Q: The target is an S-adenosyl-L-methionine methyltransferase from Alphaproteobacteria: MSRLDSAIRRLQAQRACLNAAAEAVADRPGVVFELGLGNGRTYDHLRESCAGREIFVFERQVAAHPDCVPDDAHLYLGDVLETLPQAAERFAGQVALLHADIGTGDAARNARLAGAIQPFLPHLLVPGGIAVTDQEMPWPDAEQVALPDGVAPGRYFLYRRVSD

The starting binder is a nanobody: QVQLVESGGGLVQPGGSLRLSCVDSRSSSNIYAKNWYRQAPGKERELVAALFRNGFALYADSVKGRFTISRDNAKNTVYLQMRDLKPEDTAVYYCNLFDVDAEDDDPWGQGTQVTVSS

Predicted complex (target, then binder):
């Protein structure tokens, strides 16, 4: 598999998972959280697939094209372990869709960071809300949602907060 | 290597209270969260409470409203105040510090046993 083929498969998987999550929460209230901006591709896609929802982006360093950067009111700039607790005070039970794209080349750090973020998911999500993650982040009563057709297991994870 | 020392456990009747303490000798600005975990025999270790640097606290649903996490930075101590204890709270309780820049997790200490029994 070429590096180009691998990149195409990764982007197709991300798009498929975000589309499935956006559809699954379409009739639920709430905002969108984008953990990790990167070059802004998934944020830009979420603006289309979740049209009408506010999207809040969490990023340490903005490197995306200016057209794919949210305004200051929708940007939590800093370490996610500082900014997510701040957002959690405001948005408890108000997030329809959370996308976490936090992975780096350091698998051990990814797992530690994912473990620190995971407790926020059931706190933030609306009932029936969905987390789309690039790391395993289950919580005790999370529903693991089936991946879309063509998405290989082990790279992306979909979790739903079960309705109270 | 840093060692966390848990204390304050014991035997208590249902409905009782205990306060757990965790002393951390490490002075590091990279500690973003101070956590309490518990592990009952034959079960996986589970997060009970987390206290973040800005003072925000998260609790497992099973303890929400009964447990309070707090800290005394002058004493390098984090506390878990447990009220209205139930038999299902019986476990060994561990503290843990999250350092985002650490290369390895800190080793778990011996913990402190909490037993809720008539």
């Amino acid at each position: 598999m070429s590096r180009l083929d691998s990149a195409i498969r990764r982007l197709q998987a991300q798009r498929a998972c975000l589309n499935a999550a956006a559809e699954a929460v379409a009739d639920r209230p709430g905002v969108v959280f984008e953990l990790g901006l990167g070059n802004g591709r998934t944020y830009d896609h979420l603006r289309e697939s979740c049209a009408g929802r506010e999207i809040f982006v969490f990023e340490r360093q903005v490197a995306a094209h200016p057209d794919c950067v949210p305004d200051d009111a929708h940007l939590y700039l800093g370490d996610v372990l500082e900014t997510l607790p701040q957002a959690a005070e405001r948005f408890a039970g108000q997030v329809a869709l959370l996308h976490a794209d936090i992975g780096t080349g350091d698998a051990a750090r990814n797992a530690r960071l994912a473990g620190a973020i995971q407790p926020f998911l059931p706190h933030l999500l609306v009932p029936g809300g969905i987390a789309v993650t690039d790391q395993e982040m289950p919580w005790p009563d999370a529903e693991q949602v089936a991946l879309p057709d063509g998405v290989a297991p082990g790279r992306y994870f979909l979790y739903r907060r079960v309705s109270d | 290597q840093v060692q966390l020392v848990e204390s304050g456990g014991g035997l208590v009747q249902p409905g009782g209270s205990l306060r757990l303490s965790c002393v951390d000798s490490r002075s590091s600005s990279n500690i973003y969260a101070k956590n309490w975990y518990r592990q009952a025999p034959g079960k996986e270790r589970e997060l009970v409470a987390a206290l973040f640097r800005n003072g925000f606290a998260l609790y497992a649903d099973s303890v929400k409203g009964r447990f309070t996490i707090s800290r005394d930075n002058a004493k390098n101590t984090v506390y878990l105040q447990m009220r209205d204890l139930k038999p299902e709270d019986t476990a060994v309780y561990y503290c843990n510090l999250f350092d985002v820049d650490a290369e390895d997790d800190d080793p778990w200490g011996q913990g402190t046993q909490v037993t809720v029994s008539s």

How does it sit?

A: All the structures and outcomes here are predictions, and none is a measurement. Numbering runs sequentially along each chain, not by an antibody scheme.

The nanobody covers a mostly helical patch. Its CDR1 meets target Asp79, Leu81 and Glu82. CDR2 reaches Glu82 and lies across Pro85, Ala88, Glu89, Pro119, Phe120 and His123, while CDR3 meets Leu81, Arg109, Arg112 and Ala116. Mutations are always in the binder, and each design is compared with the template, the best so far.

Q: Tyr32 in CDR1 rests on target Asp79, Leu81 and Glu82, and Leu58 in CDR2 on Pro119, Phe120 and His123. Would Tyr32Phe with Leu58Ala bind less well than the start?

A: Yes, far less well by prediction, with no reliable pose. Losing the hydroxyl or the leucine's nonpolar bulk could be responsible.

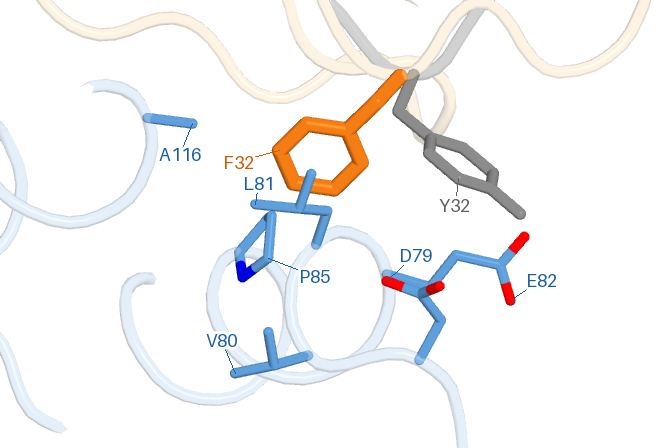
Tyr32Phe overlaid on the starting pose near target Asp79, Leu81 and Glu82, with the old side chain gray, the new orange and the target blue. The close-ups each come from a single predicted structure, whose polar contacts are dashed; the text goes by what most predictions agree on, which may be fewer bonds.

Q: Phe52 in CDR2 lies against target Pro85 and Phe120. Any penalty from Phe52Tyr with Tyr32Arg?

A: None; the prediction is a gain, and this becomes the template. Arg32 forms salt bridges with target Asp79 and Glu82 and still touches Leu81, while Tyr52 keeps the old ring's contacts. Charge pairing is a plausible reason, though both residues changed together.

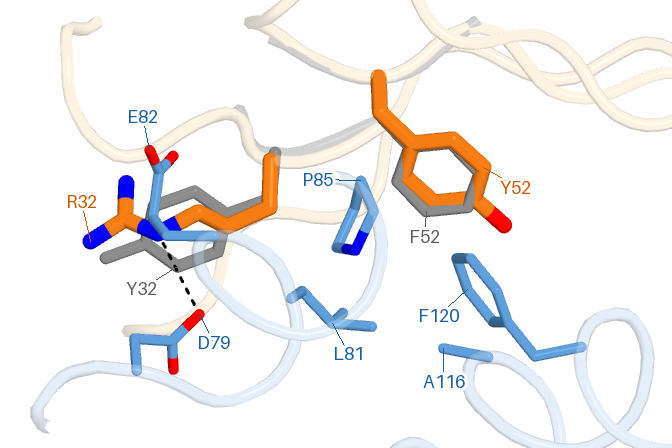
Tyr32Arg and Phe52Tyr with target Asp79, Glu82, Pro85 and Phe120.

Q: In CDR2, Arg53 forms a salt bridge with target Glu82, and Asn54 grazes Pro85, Gln86 and Glu89. How do Arg53Ala and Asn54Phe alter the interaction?

A: It is predicted to be greatly diminished, with no dependable placement. Alanine offers Glu82 no polar partner, and phenylalanine may suit this largely polar edge poorly.

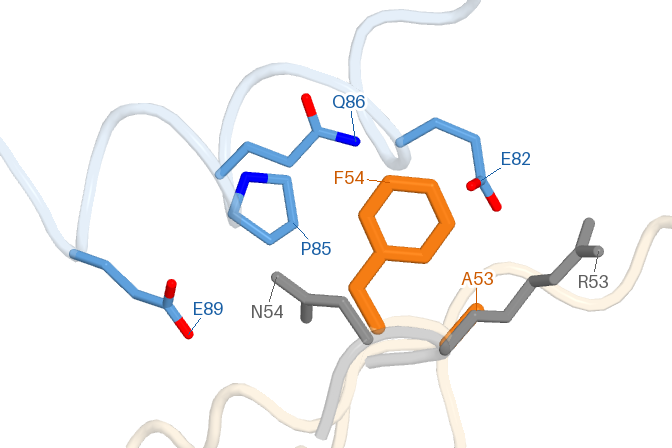
Arg53Ala and Asn54Phe overlaid on the template's pose near target Glu82, Pro85 and Glu89.

Q: Phe56 in CDR2 nestles among target Pro85, Ala88, Glu89, Phe120 and His123. Ala102 in CDR3 hydrogen-bonds through its backbone to Arg112. Does Phe56Tyr with Ala102Thr enhance binding?

A: No, modelled binding falls sharply and the pose is uncertain. The hydroxyl may not fit, or branched threonine may disturb the loop.

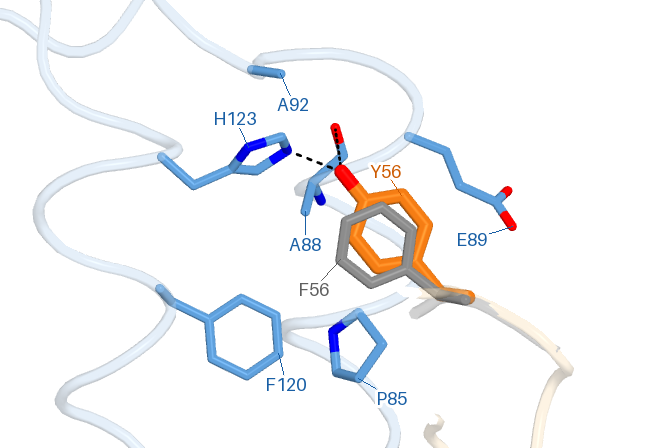
Phe56Tyr among target Pro85, Ala88, Glu89, Phe120 and His123.

Q: Ala33 in CDR1 has no lasting target contact, and Arg53 pairs with Glu82. Does Ala33Ser with Arg53Asn bind more or less avidly?

A: Much more avidly, in the model, and both are carried forward. Asn53 hydrogen-bonds to target Glu82 and rests against it; Ser33 makes no lasting contact. With Arg32 already on Glu82, a compact neutral partner may fit better than a second arginine, though serine could also help indirectly.

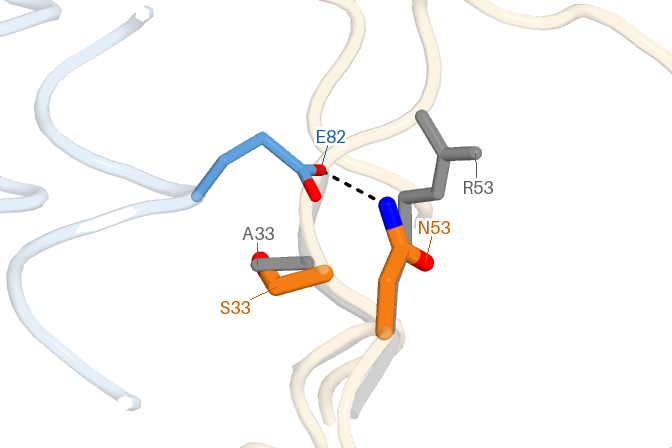
Arg53Asn and Ala33Ser with target Glu82.

Q: Phe98 in CDR3 lies on target Leu81, Arg112 and Ala116, and Phe56 sits between Pro85 and His123. Phe56Val with Phe98Leu: tighter, looser or the same?

A: Far looser, as computed. Val56 retains only target Pro85 and Glu89, Leu98 loses Leu81, and binder Arg32 packs less against the acidic pair. New contacts from binder Tyr52 and Val100 do not compensate. The smaller side chains probably leave nonpolar surface uncovered.

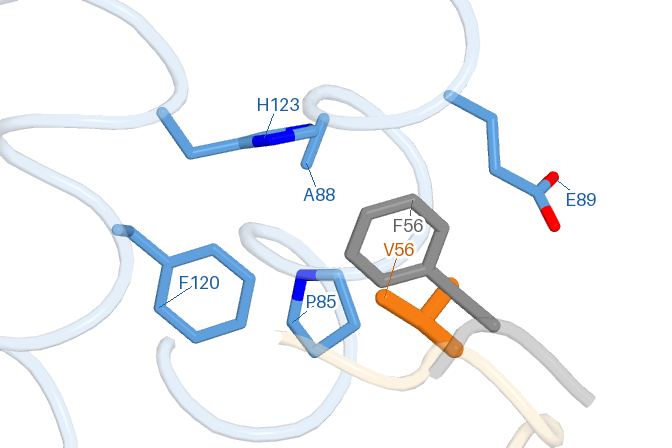
Phe56Val with target Pro85, Glu89, Phe120 and His123.

Q: Asn53 bonds to target Glu82, and Asn54 now touches Pro85. Would Asn53Arg with Asn54Gln bind less well?

A: Yes, a large loss is predicted. Gln54 hydrogen-bonds to Glu82's backbone, but Arg53 finds no stable partner, and binder Arg32 stops packing against Asp79. Two longer side chains may crowd this corner.

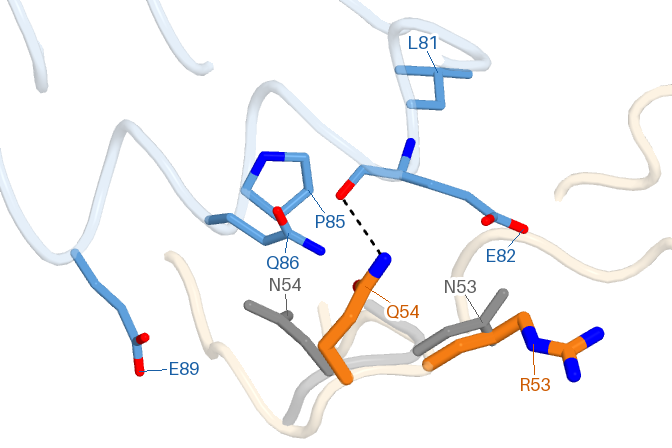
Asn53Arg and Asn54Gln near target Glu82 and Pro85.

Q: Asp101 in CDR3 only brushes target Arg109. Any penalty from Asp101Lys?

A: None; predicted binding improves, and Lys101 joins the template. It has no persistent target contact, so the contacts do not explain the gain.

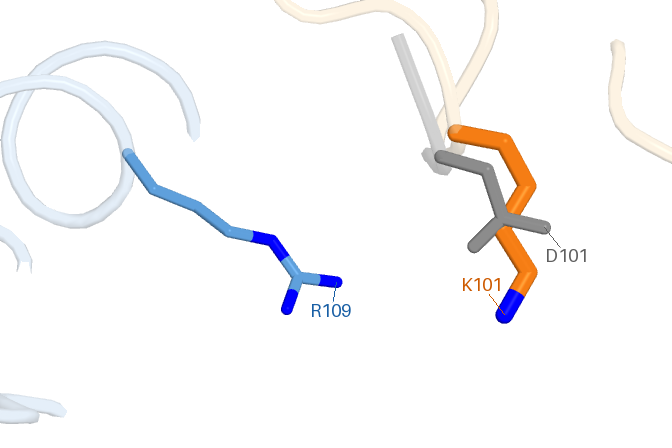
Asp101Lys with target Arg109.

Q: Beside Phe98, which covers target Leu81, Arg112 and Ala116, Asp99 makes a backbone hydrogen bond to Arg112. What do Phe98Tyr and Asp99Gly do to the interaction?

A: They greatly weaken it in the model. Tyr98 keeps the packing and adds hydrogen bonds to the backbone of target Arg112 and Leu113, but binder positions 99 and 102 both lose their bonds to Arg112. Flexible glycine may loosen the loop, or the hydroxyl may displace it.

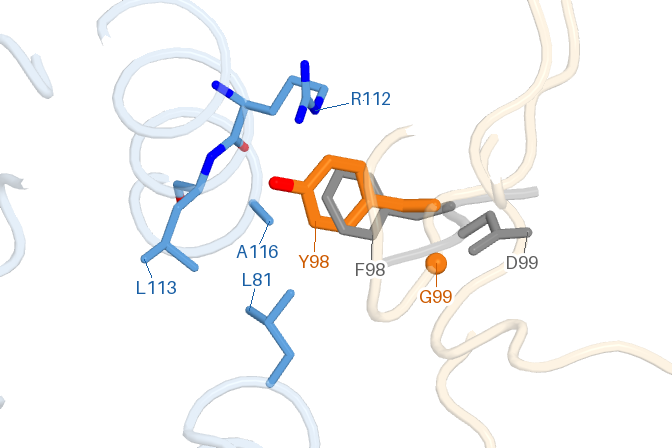
Phe98Tyr and Asp99Gly with target Leu81, Arg112, Leu113 and Ala116.

Q: Phe56 and Leu58 share target Phe120 and His123. Does Phe56Asn with Leu58Phe enhance binding?

A: No, predicted binding drops steeply, and no convincing pose emerges. Small, polar asparagine probably cannot replace the ring, and a ring at 58 may be too bulky.

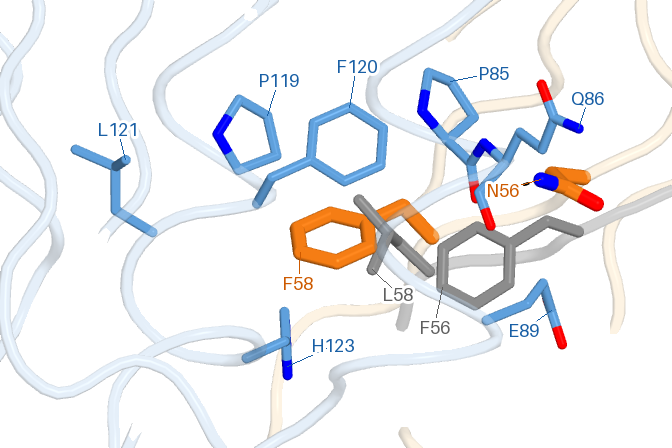
Phe56Asn and Leu58Phe near target Pro85, Pro119, Phe120 and His123.

Q: Tyr52 rests on target Pro85 and Phe120. Is Tyr52Ala more or less avid than the template?

A: Far less avid by prediction, without a settled pose. This lone mutation shows that the side chain matters, probably because a methyl group cannot cover both target rings.

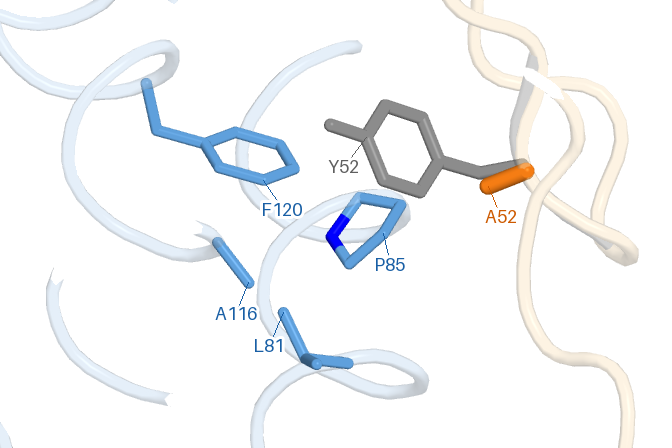
Tyr52Ala overlaid on the template's pose near target Pro85 and Phe120.

Q: Leu58 contacts target Pro119, Phe120 and His123, and Asp105 in CDR3 forms a salt bridge with Arg112. What is the verdict on Leu58Ser with Asp105Glu?

A: About the same predicted binding, so the template stays. However, the nanobody sits differently, with Ser58 grazing target Ala146 and Glu105 grazing Met1. The tie therefore does not show that the original interface tolerates these mutations.

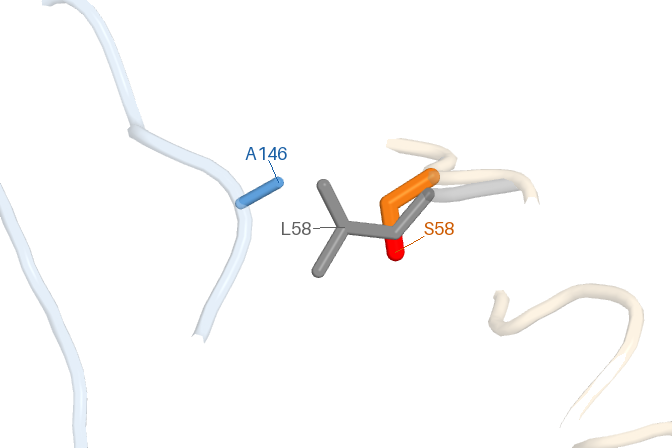
Leu58Ser near target Ala146, with the template overlaid on this design's pose.

Q: Phe56 lies on target Pro85 and Phe120, and Phe98 on Leu81 and Ala116. Would Phe56Tyr with Phe98Trp bind less well?

A: Yes, much less well in the model, with no trustworthy placement. Both side chains grow, so crowding is plausible. Tyr56 has now appeared in two large losses, though never alone.

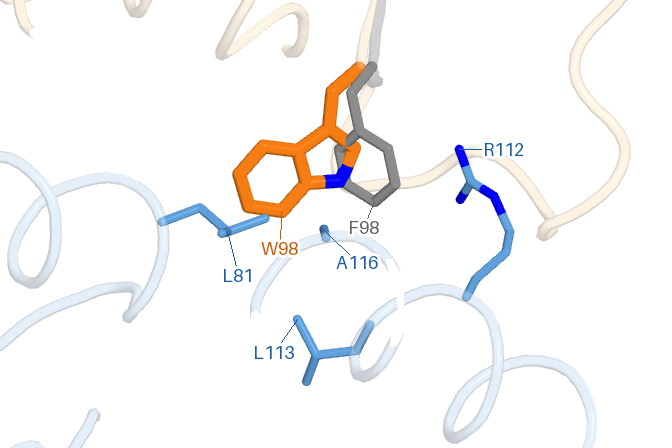
Phe98Trp overlaid on the template's pose near target Leu81, Arg112 and Ala116.

Q: Asp104 in CDR3 just reaches target Arg112, while Tyr52 covers Pro85 and Phe120. Any penalty from Tyr52Leu with Asp104Trp?

A: Yes, a heavy predicted penalty, and the pose is unresolved. Leucine may be a poor substitute for a flat ring, but the bulky tryptophan could also be responsible.

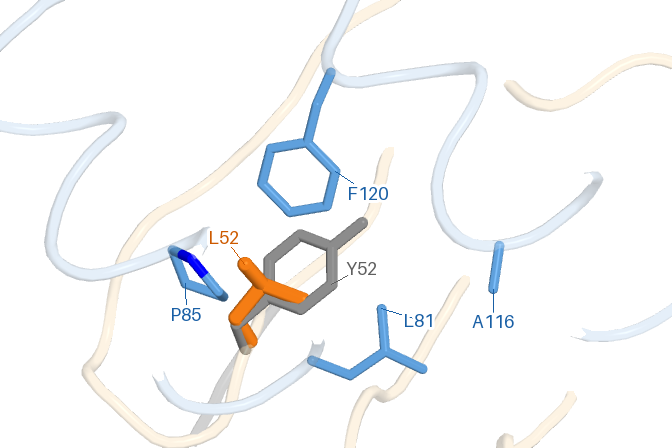
Tyr52Leu overlaid on the template's pose near target Pro85 and Phe120.

Q: Ser28 in CDR1 has no regular target contact. How does Ser28Asn, together with Tyr52Phe against target Pro85 and Phe120, alter the interaction?

A: The computed interaction is essentially unaltered, and the template stays. Asn28 also makes no regular contact, while Phe52 keeps both partners, suggesting that the ring is what counts.

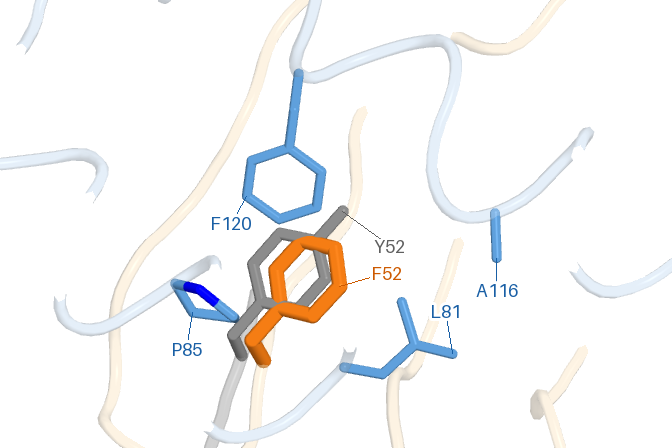
Tyr52Phe with target Pro85 and Phe120.

Q: Glu103 in CDR3 skims target Arg112, and Phe56 spans Pro85, Ala88, Glu89, Phe120 and His123. Does Phe56Leu with Glu103Tyr enhance binding?

A: No, it reduces predicted binding. Leu56 keeps only Pro85. Tyr103 leans on target Arg109, and binder Asn54 gains hydrogen bonds to Glu89 and Pro85's backbone, but these apparently cannot offset the lost ring.

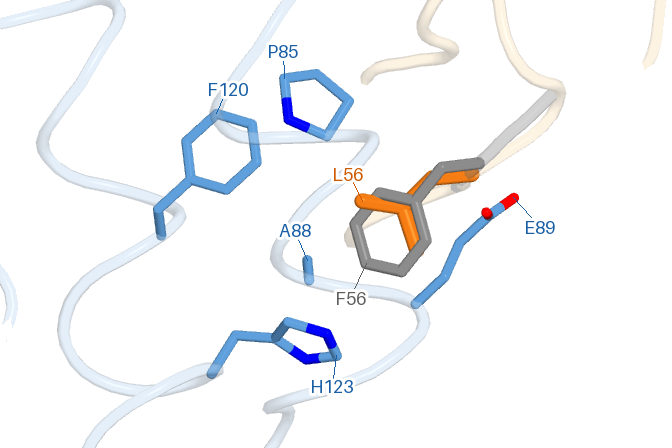
Phe56Leu with target Pro85, Ala88, Glu89, Phe120 and His123.

Q: Is Tyr52Phe alone, at the contact with target Pro85 and Phe120, more or less avid?

A: About equally avid by prediction, so Tyr52 stays. The ring's contacts persist, and binder Lys101 comes near the like-charged target Arg60. The hydroxyl seems dispensable, which points to Arg32 as the source of the earlier joint gain.

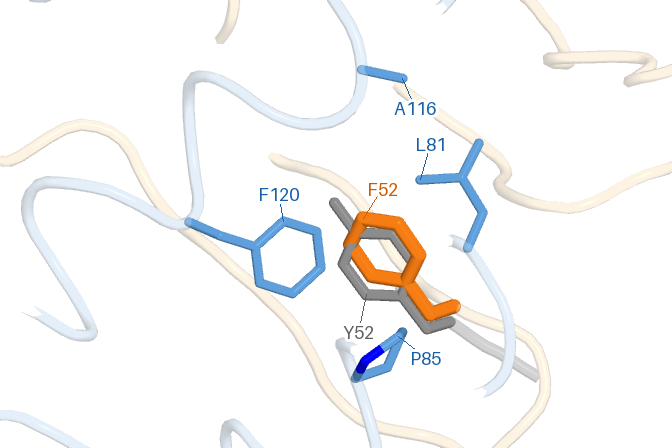
Tyr52Phe near target Leu81, Pro85, Ala116 and Phe120.

Q: Arg32 bridges target Asp79 and Glu82 and touches Leu81, while Asp104 grazes Arg112. Arg32His with Asp104Tyr: tighter, looser or the same?

A: Looser, as modelled. His32 touches Leu81 and hydrogen-bonds to Glu82, but both salt bridges are gone, and Tyr104 still only grazes Arg112. Shorter and mostly neutral, histidine probably serves the acidic pair less well.

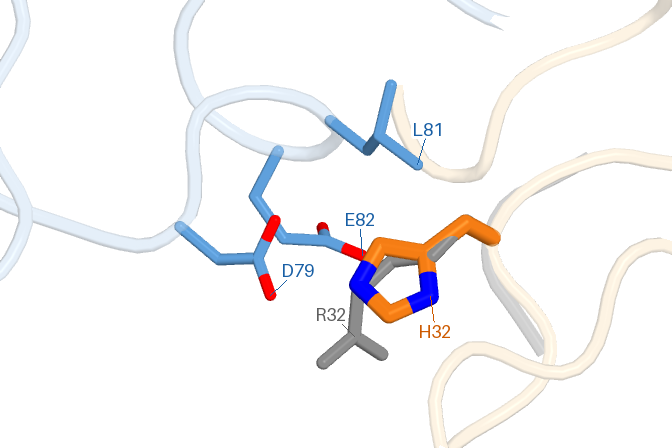
Arg32His with target Asp79, Leu81 and Glu82.

Q: Which design is best overall?

A: The one carrying Tyr32Arg, Ala33Ser, Phe52Tyr, Arg53Asn and Asp101Lys. It is predicted to bind far better than the start, with a confidently modelled interface.

Its sequence is: QVQLVESGGGLVQPGGSLRLSCVDSRSSSNIRSKNWYRQAPGKERELVAALYNNGFALYADSVKGRFTISRDNAKNTVYLQMRDLKPEDTAVYYCNLFDVKAEDDDPWGQGTQVTVSS

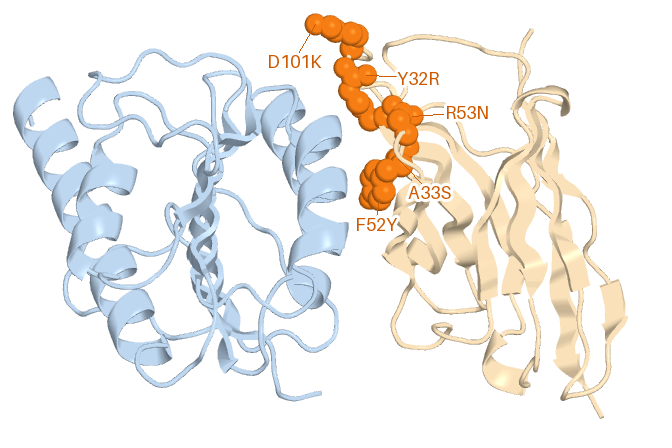
The final complex, with the target pale blue, the binder pale orange and side chains that differ from the start as orange spheres.

Q: What does this target want from a binder?

A: The predictions favor arginine at binder position 32, reaching target Asp79 and Glu82, with compact, polar Asn53 and Asn54 nearby. Across the nonpolar surface they favor phenylalanine or tyrosine at 52 and phenylalanine at 56 and 98, with Leu58 and framework Leu47 against target Pro119. In CDR3, they favor keeping the hold on target Arg112 through the backbones of Asp99 and Ala102 and the charge of Asp105. Lys101 helps for no evident reason, and Ser33's contribution is unresolved.

The predictions argue against removing the ring at 52, resizing those at 56 and 98, lengthening 53 and 54 together, or putting glycine at 99. Most of these warnings come from paired mutations, so individual blame is uncertain, but added hydrogen bonds repeatedly fail to make up for lost packing or lost loop contacts.